Redesigning a nanobody against an actinomycete thioesterase

The target was a thioesterase from Actinomycetes, possibly a single domain of it: MHPDARSSWFWIPHPRRAPKFRLVCFAHAGGAATHFSALSTALPPDTELWAAQLPGRFVRHREPPPTSLPELVAQMTDVLRSAADPEVPMALLGQSFGGLLAAEVARQLEPGLPVLALAVLSASPPHLLTSIPAITREEVPDLLLRTDGGAQEILDSAEFRDVVLNRVWTDLELLRQVPVVERPTLRCPVHAIAGTHDSEIGTAEMAQWQQYTESVFTMNELPAPHLIASAHAAELSDIVTELLRADLATCWNNHPVHQTEGR

The starting nanobody, numbered sequentially rather than by an antibody scheme, was: QVQLVESGGGLVQAGGSLRLSCAASGSISGAHSVGWYRQAPGKQRELVAAIYRRGIIAYADSVKGRFTLSRDNAKNTVYLQMNSLKPEDTAVYYCNVTIRRNYWGQGTQVTVSS

In silico complex, binder last:
């Protein structure tokens, strides 16, 4: 028994007594699990948010940072499988880098554990990542300034600048390991959510996530910058809740695996 | 089940126009999305144009201003008007409709000669 494995890998800001949904969230490059605090507060009582905590940062700073995307995905997948509850469908949500991470986790889970849905926020689909092939360490500050509204204060801090830049760099090295997928590999619904004020990723790029699922795809917009989950937590909660309830009623209950569940 | 049949492809000279049609065997009025994707030889399939719920419309940057997506719900048909065609528009064009599942047509070839 490893009771610390679940709590080290996932933070649960608001444990629910009888959740109907488990929403597993993955932050942007360099981001903390606490980035999802506002979303967790905004979610209805029937939804329990689990925020991923990566090794080598924040509460896990004493562990070595990840260097292998396949190993990181396998570790998180193992924890999520062992924590699975057939009475509580699991959905994944990822923002930016976290969207690609969530998609890889969903792909790994699906052969053995049904996934209710994948929501991707402000994240390029894998086949468009080739436009980020040679970002150097020296270019990371400019990237952060374009993608994170609080970046200037961080970069001006002698105390935090290098720690944050190293964390972002670690995540960029993982991002380069995302495989290019030529056809949809997911059987669960995929929901894309774009920020209309996002200068890096627009609705047309987000819409291309449609080819990564054999199931329902929806395209959604919010008047948000690149980091949607903190800037528009209440509106994001409303959209996600509506989509998950629809997925449960139409896709989840009618899927052949779920119709034979309980054998 | 919904079947999708594309028509209107063919060979056209650069600067010309084509109109693609996609007939659906069932109602598309409640669809989550209707649209067109394309795949050129050796490339991955990419979005051309799609209409989603709540008034969201997406066009690939490479086709904005030249292509127009429309639909006729009474006829369960999706259209793609393609003007000012370029050799780089050469591809197989696929109709796509999402209702309870993600449905794809078999594709129609568009070839734009220089």
């Amino acid at each position: 028994m490893h009771p610390d494995a679940r709590s080290s890998w996932f933070w649960i800001p608001h444990p629910r007594r009888a959740p109907k949904f488990r929403l597993v969230c993955f932050a942007h490059a360099g981001g903390a699990a606490t980035h999802f605090s506002a979303l967790s507060t905004a979610l209805p009582p029937d939804t329990e948010l689990w925020a991923a905590q990566l090794p080598g940062r924040f509460v896990r700073h004493r562990e070595p940072p990840p260097t292998s995307l396949p190993e990181l995905v396998a570790q998180m997948t193992d924890v999520l499988r062992s924590a699975a509850d057939p009475e509580v469908p699991m959905a994944l949500l990822g923002q930016s880098f976290g969207g690609l991470l969530a998609a890889e986790v969903a792909r790994q889970l699906e052969p053995g554990l049904p996934v209710l849905a994948l929501a991707v926020l402000s994240a390029s689909p894998p086949h468009l990542l080739t436009s980020i092939p040679a970002i150097t360490r020296e270019e990371v500050p400019d990237l952060l300034l374009r993608t994170d509204g609080g970046a200037q204060e961080i970069l001006d801090s002698a105390e935090f600048r290098d720690v944050v830049l190293n964390r972002v760099w670690t995540d960029l090295e993982l991002l380069r390991q995302v495989p290019v997928v030529e056809r949809p590999t997911l059987r669960c619904p995929v929901h894309a959510i774009a920020g209309t004020h996002d200068s890096e990723i627009g609705t047309a790029e987000m819409a291309q996530w449609q080819q990564y699922t054999e199931s329902v795809f929806t395209m959604n917009e919010l008047p948000a910058p690149h980091l949607i989950a903190s800037a528009h937590a209440a509106e994001l909660s409303d959209i996600v809740t509506e989509l998950l309830r629809a997925d449960l009623a139409t896709c989840w209950n009618n899927h052949p695996v779920h119709q034979t569940e309980g054998r | 089940q919904v079947q999708l049949v594309e028509s209107g492809g063919g060979l056209v000279q650069a600067g010309g126009s084509l109109r693609l049609s996609c007939a659906a065997s069932g109602s598309i009025s409640g669809a989550h999305s209707v649209g067109w994707y394309r795949q050129a030889p050796g490339k991955q399939r990419e979005l051309v144009a799609a209409i989603y719920r709540r008034g969201i419309i997406a066009y690939a940057d490479s086709v904005k201003g030249r292509f127009t997506l429309s639909r006729d719900n009474a006829k369960n048909t999706v259209y793609l008007q393609m003007n000012s065609l370029k050799p780089e528009d050469t591809a197989v064009y696929y109709c796509n409709v999402t209702i309870r599942r993600n449905y794809w047509g078999q594709g129609t070839q568009v070839t734009v000669s220089s």

All structures and shifts in binding described here came from computation, not experiment.

The first step was Thr98→Asn in the nanobody's CDR3, where threonine hydrogen-bonded to the target's Gln210 and rested against its Val216. Computed binding went down, and the starting design remained the incumbent, the best so far. The nanobody adopted a different pose, with Asn98 against target Thr218 and bonded to the backbone of Met219. Asparagine may have fitted the original arrangement poorly.

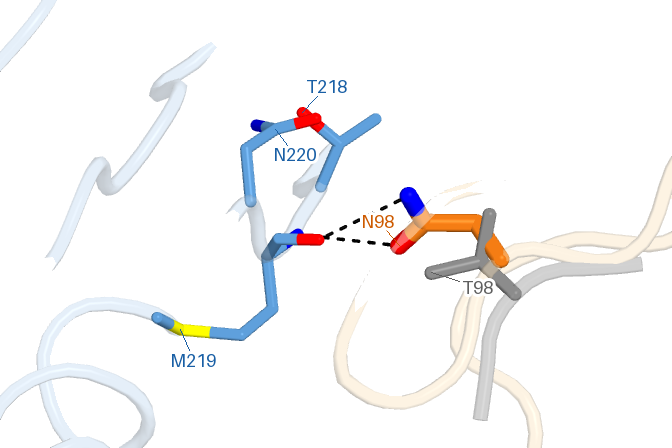
Thr98→Asn near target Thr218, Met219 and Asn220, with the old binder laid onto the new pose, the old side chain gray, the new one orange and target residues blue. Each close-up shows one of several predicted models, with close polar atoms joined by dashes; some don't hold up in repeat predictions, and the text doesn't count them.

Asn102→Lys changed a CDR3 residue that hydrogen-bonded to the target backbone at Gln210, Thr213 and Glu214. The replacement was predicted to be neutral and was not kept. Lysine still bonded to Gln210 and Thr213 but lost Glu214, and binder Thr98 lost its bond to Gln210. New packing, including binder Leu47 against target Ala207, may have compensated.

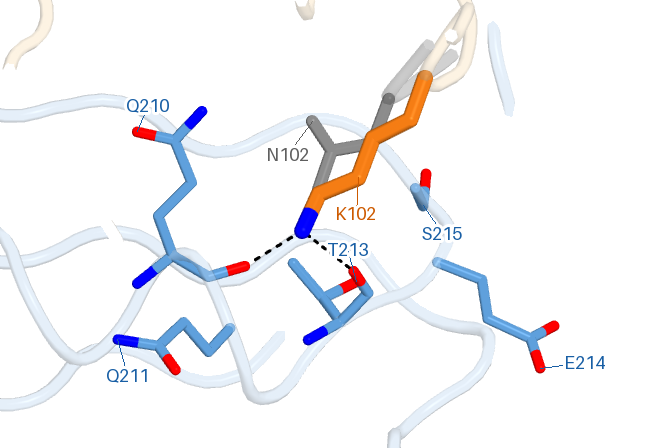
Asn102→Lys beside target Gln210, Thr213 and Glu214.

Tyr52→Phe/Ala58→Val altered CDR2. The tyrosine lay against target Ala207, Phe217 and Met219 and hydrogen-bonded to Gln210, while the alanine only grazed Thr203, Ala204 and Ala207. The pair was predicted to bind better and became the incumbent. Phe52 kept the nonpolar contacts without the hydrogen bond, and Val58 settled against target Thr203 and Ala204. The hydroxyl seemed dispensable and valine probably filled spare room, though neither replacement was tested alone.

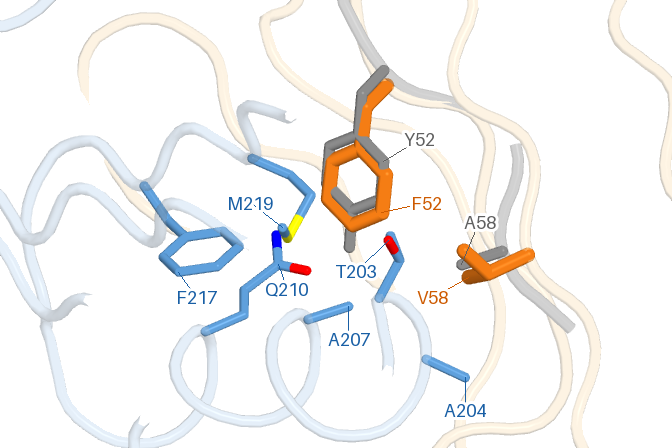
Tyr52→Phe/Ala58→Val with target Thr203, Ala204, Ala207, Gln210, Phe217 and Met219.

Next came Arg54→Ser/Ile56→Gln/Arg101→Gly. In CDR2, Arg54 formed a salt bridge with target Glu242 and a hydrogen bond with Asn220, and Ile56 lay along target Met219, Asn220 and Glu221. Arg101 in CDR3 brushed target Glu214 and Ser215. Computed binding went down sharply, and the variant could not be placed reliably on the target. Losing a charge pair and a hydrophobic contact together was a plausible cause, although glycine could also have loosened CDR3.

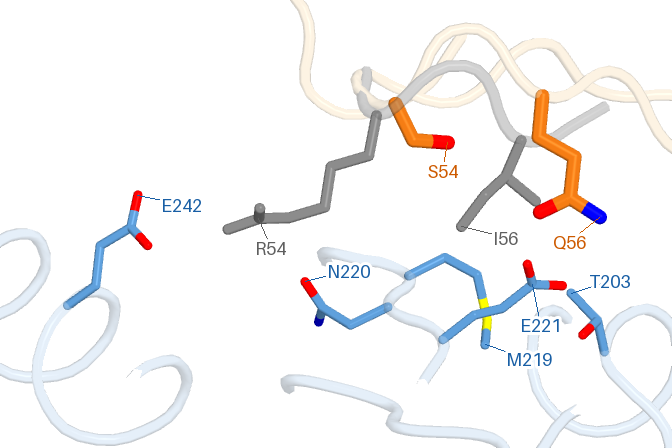
Arg54→Ser/Ile56→Gln laid onto the earlier pose, near target Met219, Asn220, Glu221 and Glu242.

His32→Asn/Ile99→Asp paired a CDR1 histidine that leaned on target Val216 and Thr218 with a CDR3 isoleucine that scarcely reached Val216. The predicted effect was strongly negative. Asn32 only skimmed target Val216, Phe217 and Thr218, and Asp99 stayed at the margin. Losing the ring's packing may have mattered in this setting, as may the added charge.

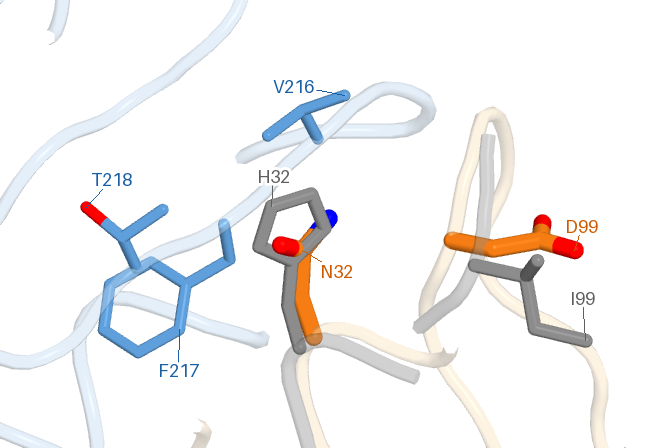
His32→Asn/Ile99→Asp with target Val216, Phe217 and Thr218.

Ile99→Asp was then tried alone, again replacing a faint contact with target Val216. It was expected to hurt, though less than the pair, suggesting that His32→Asn had added to that loss. Aspartate made equally little contact, but binder Asn102 lost a backbone hydrogen bond to target Ser215. The cost may have arisen indirectly, through the shape of CDR3.

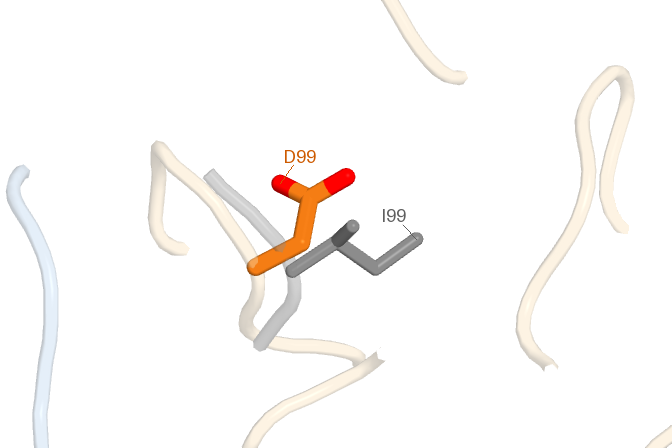
Ile99→Asp, with no target residue near enough to be drawn.

Ser33→Gly removed a side chain in CDR1, where serine hydrogen-bonded to target Gln210. This design was predicted to bind far worse, and no dependable pose emerged. Glycine has no hydroxyl and frees the backbone, so with its neighbors unchanged it probably left a lost bond uncompensated.

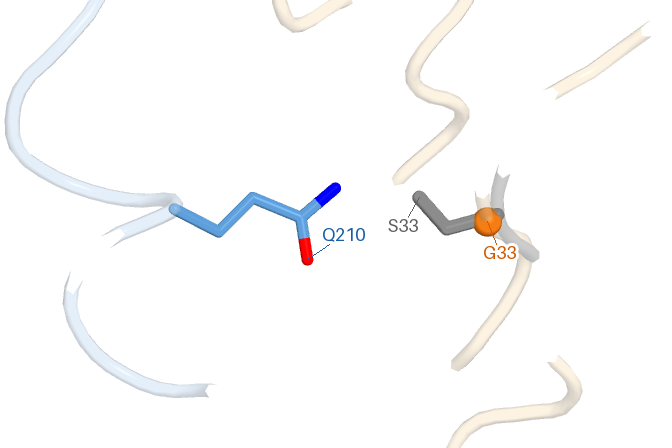
Ser33→Gly laid onto the earlier pose, beside target Gln210.

Ser33→Gly/Thr98→Asn/Ile99→Asp combined three earlier replacements. In the incumbent, Ser33 and Thr98 both bonded to target Gln210, and Thr98 lay against target Val216, which Ile99 just reached. Computed binding went up and all three were carried forward, although each had been deleterious in its own earlier prediction.

Gly33 made no lasting contact, Asp99 remained peripheral, and binder Asn102 again lost its bond to target Ser215. Asn98, however, now hydrogen-bonded to the target backbone at Ser215 and Phe217 and nestled against Val216 and Phe217. An amide can both donate and accept hydrogen bonds, which suits exposed backbone along a strand. Removing the serine may have given it room to do so, though the contributions were not separated.

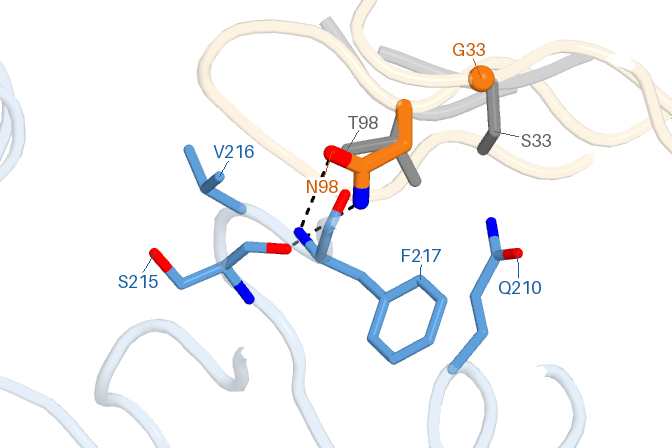
Ser33→Gly/Thr98→Asn with target Gln210, Ser215, Val216 and Phe217.

Ile56→Phe put an aromatic ring where the CDR2 isoleucine covered target Met219, Asn220 and Glu221. The replacement was predicted to be deleterious. Phe56 kept Met219 and Glu221 but lost Asn220, while the binder's Tyr37 and Arg45 gained hydrogen bonds to target Ala207 and Gln211, respectively. The flat ring probably followed this strand less closely than isoleucine had.

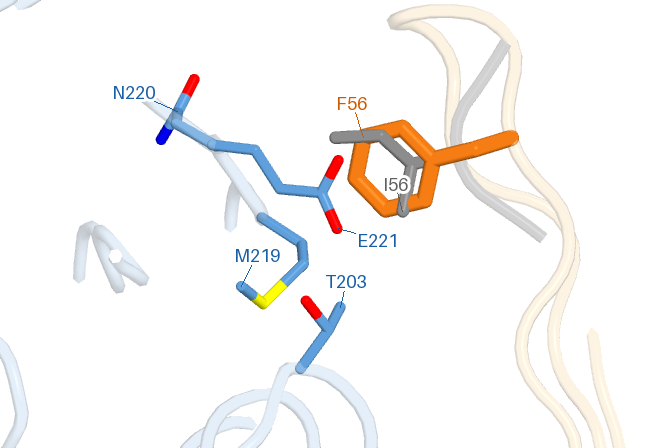
Ile56→Phe with target Thr203, Met219, Asn220 and Glu221.

The next step was His32→Asn/Asn98→Leu/Arg100→Met. His32 sat against target Val216 and Thr218, Asn98 held the target backbone at Ser215 and Phe217, and Arg100 lightly touched Ser215 and Val216. Computed binding dropped steeply, leaving no trustworthy model of the complex. Leucine's side chain cannot form hydrogen bonds, making it a reasonable but unproven suspect.

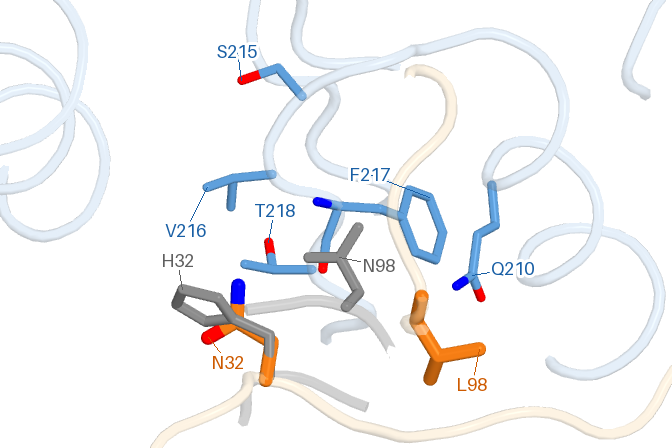
His32→Asn/Asn98→Leu laid onto the earlier pose, near target Gln210 and Ser215 through Thr218.

His32→Asn followed by itself, removing the ring that met target Val216 and Thr218. It was predicted to be beneficial and joined the incumbent. Asn32 made only glancing contact with target Val216, Phe217 and Thr218, while the backbone of framework Arg45 gained a hydrogen bond to target Arg183. The local contacts did not explain the gain. Perhaps the smaller residue let the nanobody settle differently once Gly33 and Asn98 were present, since it had appeared costly alongside Ser33 and Thr98.

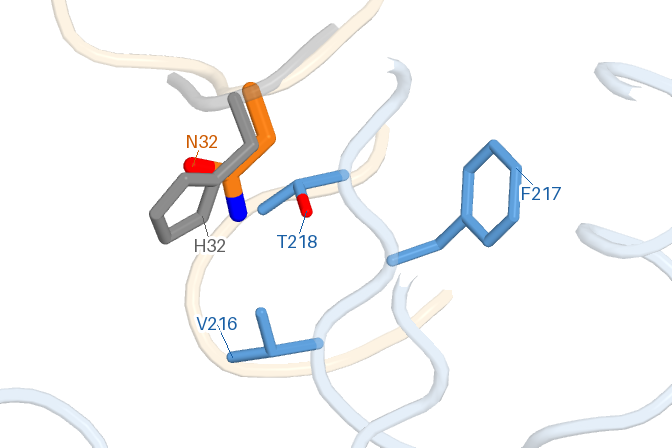
His32→Asn beside target Val216, Phe217 and Thr218.

Ile56→Leu/Asn98→Ser changed the binder residue spanning target Met219 to Glu221 and the one bonded to target Ser215 and Phe217. The pair was expected to hurt badly. Leu56 lost contact with Asn220, as phenylalanine had. Ser98 kept the backbone bond to Phe217 but gave up Ser215 and the surrounding packing, and binder Arg45 switched from target Arg183 to Gln211. Serine was probably too short to bridge both backbone sites, though leucine's shape may have shared the blame.

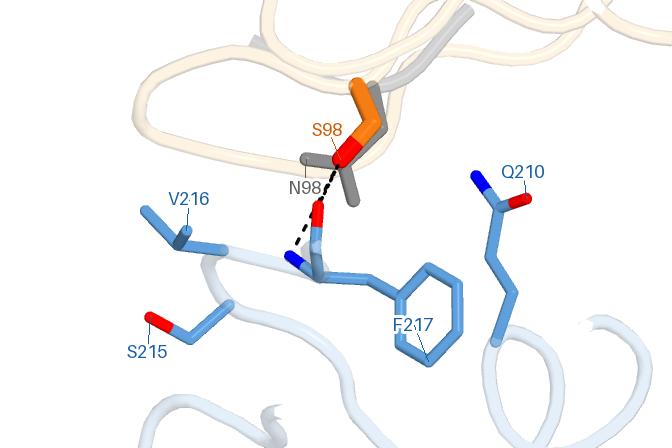
Asn98→Ser with target Gln210, Ser215, Val216 and Phe217.

Phe52→Trp/Asp99→Leu enlarged the CDR2 ring seated on target Ala207, Phe217 and Met219, and removed a CDR3 charge at the fringe of target Val216. The predicted effect was negative. Trp52 retained Phe217 and Met219 but traded Ala207 for Gln210. Binder Arg54 gained a bond to target Asn220, while framework Gln44 lost its packing against target Arg183. Leu99 hardly engaged the target, so the bulkier ring may have shifted the fit, although an indirect effect on CDR3 remained possible.

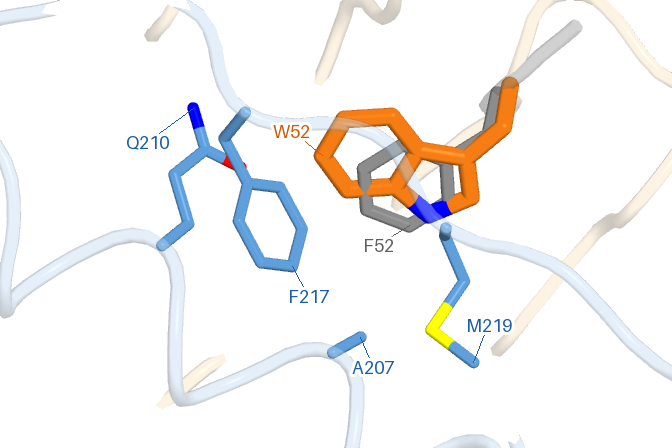
Phe52→Trp among target Ala207, Gln210, Phe217 and Met219.

Asn102→Asp swapped an amide for a similarly sized acid. This CDR3 asparagine bonded to the side chain of target Gln210 and the backbones of Gln210 and Thr213, and it lay against Glu214, sharing a backbone bond with it. Computed binding went down a long way. Asp102 kept only the bonds to the Gln210 side chain and Glu214 backbone, and binder Gln44 and Arg45 let go of target Arg183. Unlike asparagine or lysine, a charged aspartate side chain cannot donate hydrogen bonds to backbone carbonyls, which likely explained the loss. Repulsion from Glu214 may have added to it.

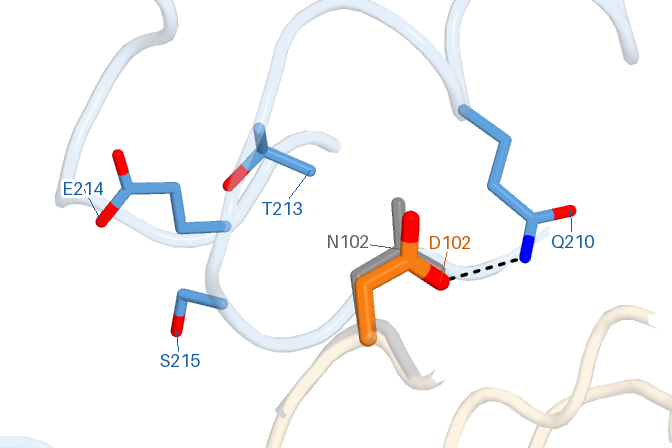
Asn102→Asp beside target Gln210, Thr213, Glu214 and Ser215.

Asn32→Lys/Arg101→Asn involved two lightly engaged binder residues, the first near target Val216 to Thr218 and the second near Glu214 and Ser215. The variant was predicted to bind much worse. Lys32 pressed against Val216, Asn101 stayed marginal, and framework Tyr37 and Arg45 gained bonds to target Gln210 and Gln211. These contacts did not account for the result, though arginine's charge may have been useful near the acidic Glu214.

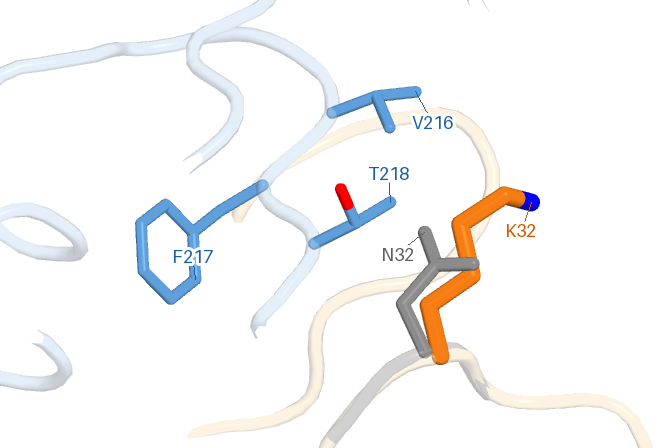
Asn32→Lys with target Val216, Phe217 and Thr218.

Asn32→Ser/Arg54→His replaced the same loosely touching CDR1 residue along with the arginine paired with target Glu242. Together they were predicted to be deleterious. Ser32 gained a bond to the backbone of target Phe217 and binder Arg53 came against Thr218, but His54 found no stable partner, and binder Gln44 lost its bond to target Arg183. Histidine is shorter than arginine and mostly uncharged, so the missing salt bridge probably outweighed the gains.

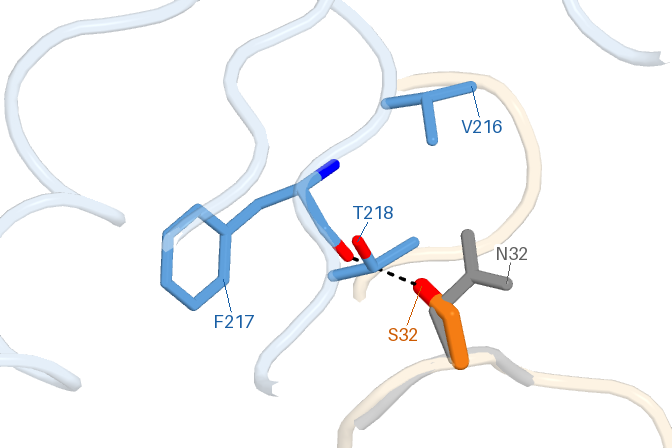
Asn32→Ser with target Val216, Phe217 and Thr218.

Asn98→His/Asp99→Ile/Asn102→Arg reworked CDR3, whose two replaced asparagines bonded to the target backbone at Gln210, Thr213, Glu214, Ser215 and Phe217, while Asp99 grazed target Val216. Computed binding fell heavily, and the nanobody's position could not be modelled with confidence. The larger side chains probably could not reproduce the close fit of the two amides.

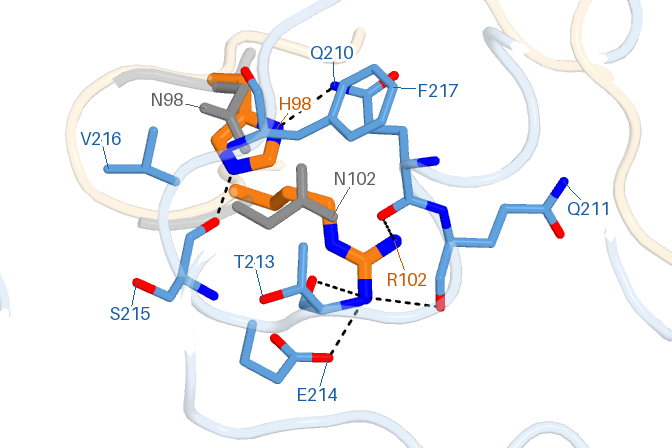
Asn98→His/Asn102→Arg laid onto the earlier pose, near target Gln210, Gln211 and Thr213 through Phe217.

The best design overall carried His32→Asn/Ser33→Gly/Tyr52→Phe/Ala58→Val/Thr98→Asn/Ile99→Asp. It had a confidently modelled interface and was predicted to bind far better than the start. Its sequence was: QVQLVESGGGLVQAGGSLRLSCAASGSISGANGVGWYRQAPGKQRELVAAIFRRGIIVYADSVKGRFTLSRDNAKNTVYLQMNSLKPEDTAVYYCNVNDRRNYWGQGTQVTVSS

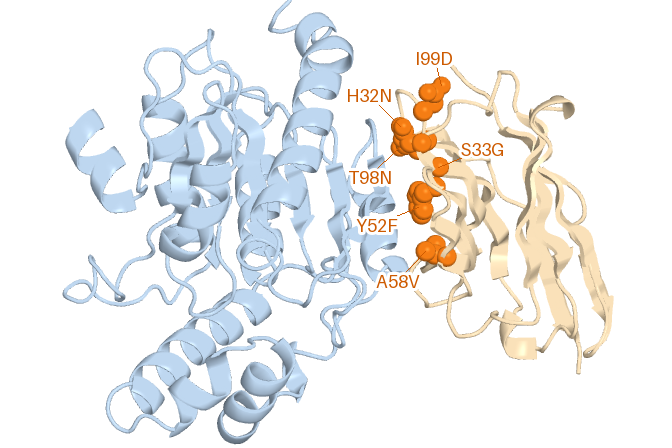
The whole final complex, with the target pale blue, the binder pale orange and side chains that differ from the start as orange spheres.

Against this target, the predictions favored small amides in CDR3 that could hydrogen-bond to exposed backbone. Binder Asn98 held target Ser215 and Phe217, binder Asn102 held Gln210, Thr213 and Glu214, and binder Asn96 added a bond to Gln210. Asn98 was favored only in company with Gly33 and Asp99, and Asn32 only after those three were in place, so these positions were best judged as a group.

In CDR2, the preferred design had hydrophobic side chains of moderate size: Phe52 on target Ala207, Phe217 and Met219, Ile56 along the target strand from Met219 to Glu221, and Val58 against the target helix at Thr203 and Ala204. Binder Arg54 supplied a long, positive partner for target Glu242. The framework extended the interface, with Tyr37 and Trp104 on target Gln211, Leu47 on target Ala204 and Gln208, and Gln44 and Arg45 at target Arg183.

The predictions most directly disfavored an acid at binder position 102, phenylalanine at 56, and glycine at 33 without its accompanying CDR3 replacements. Designs that gave up Asn98, Arg54 or Arg101, or enlarged Phe52, were also predicted to bind worse, although those replacements always came with others and could not be judged alone.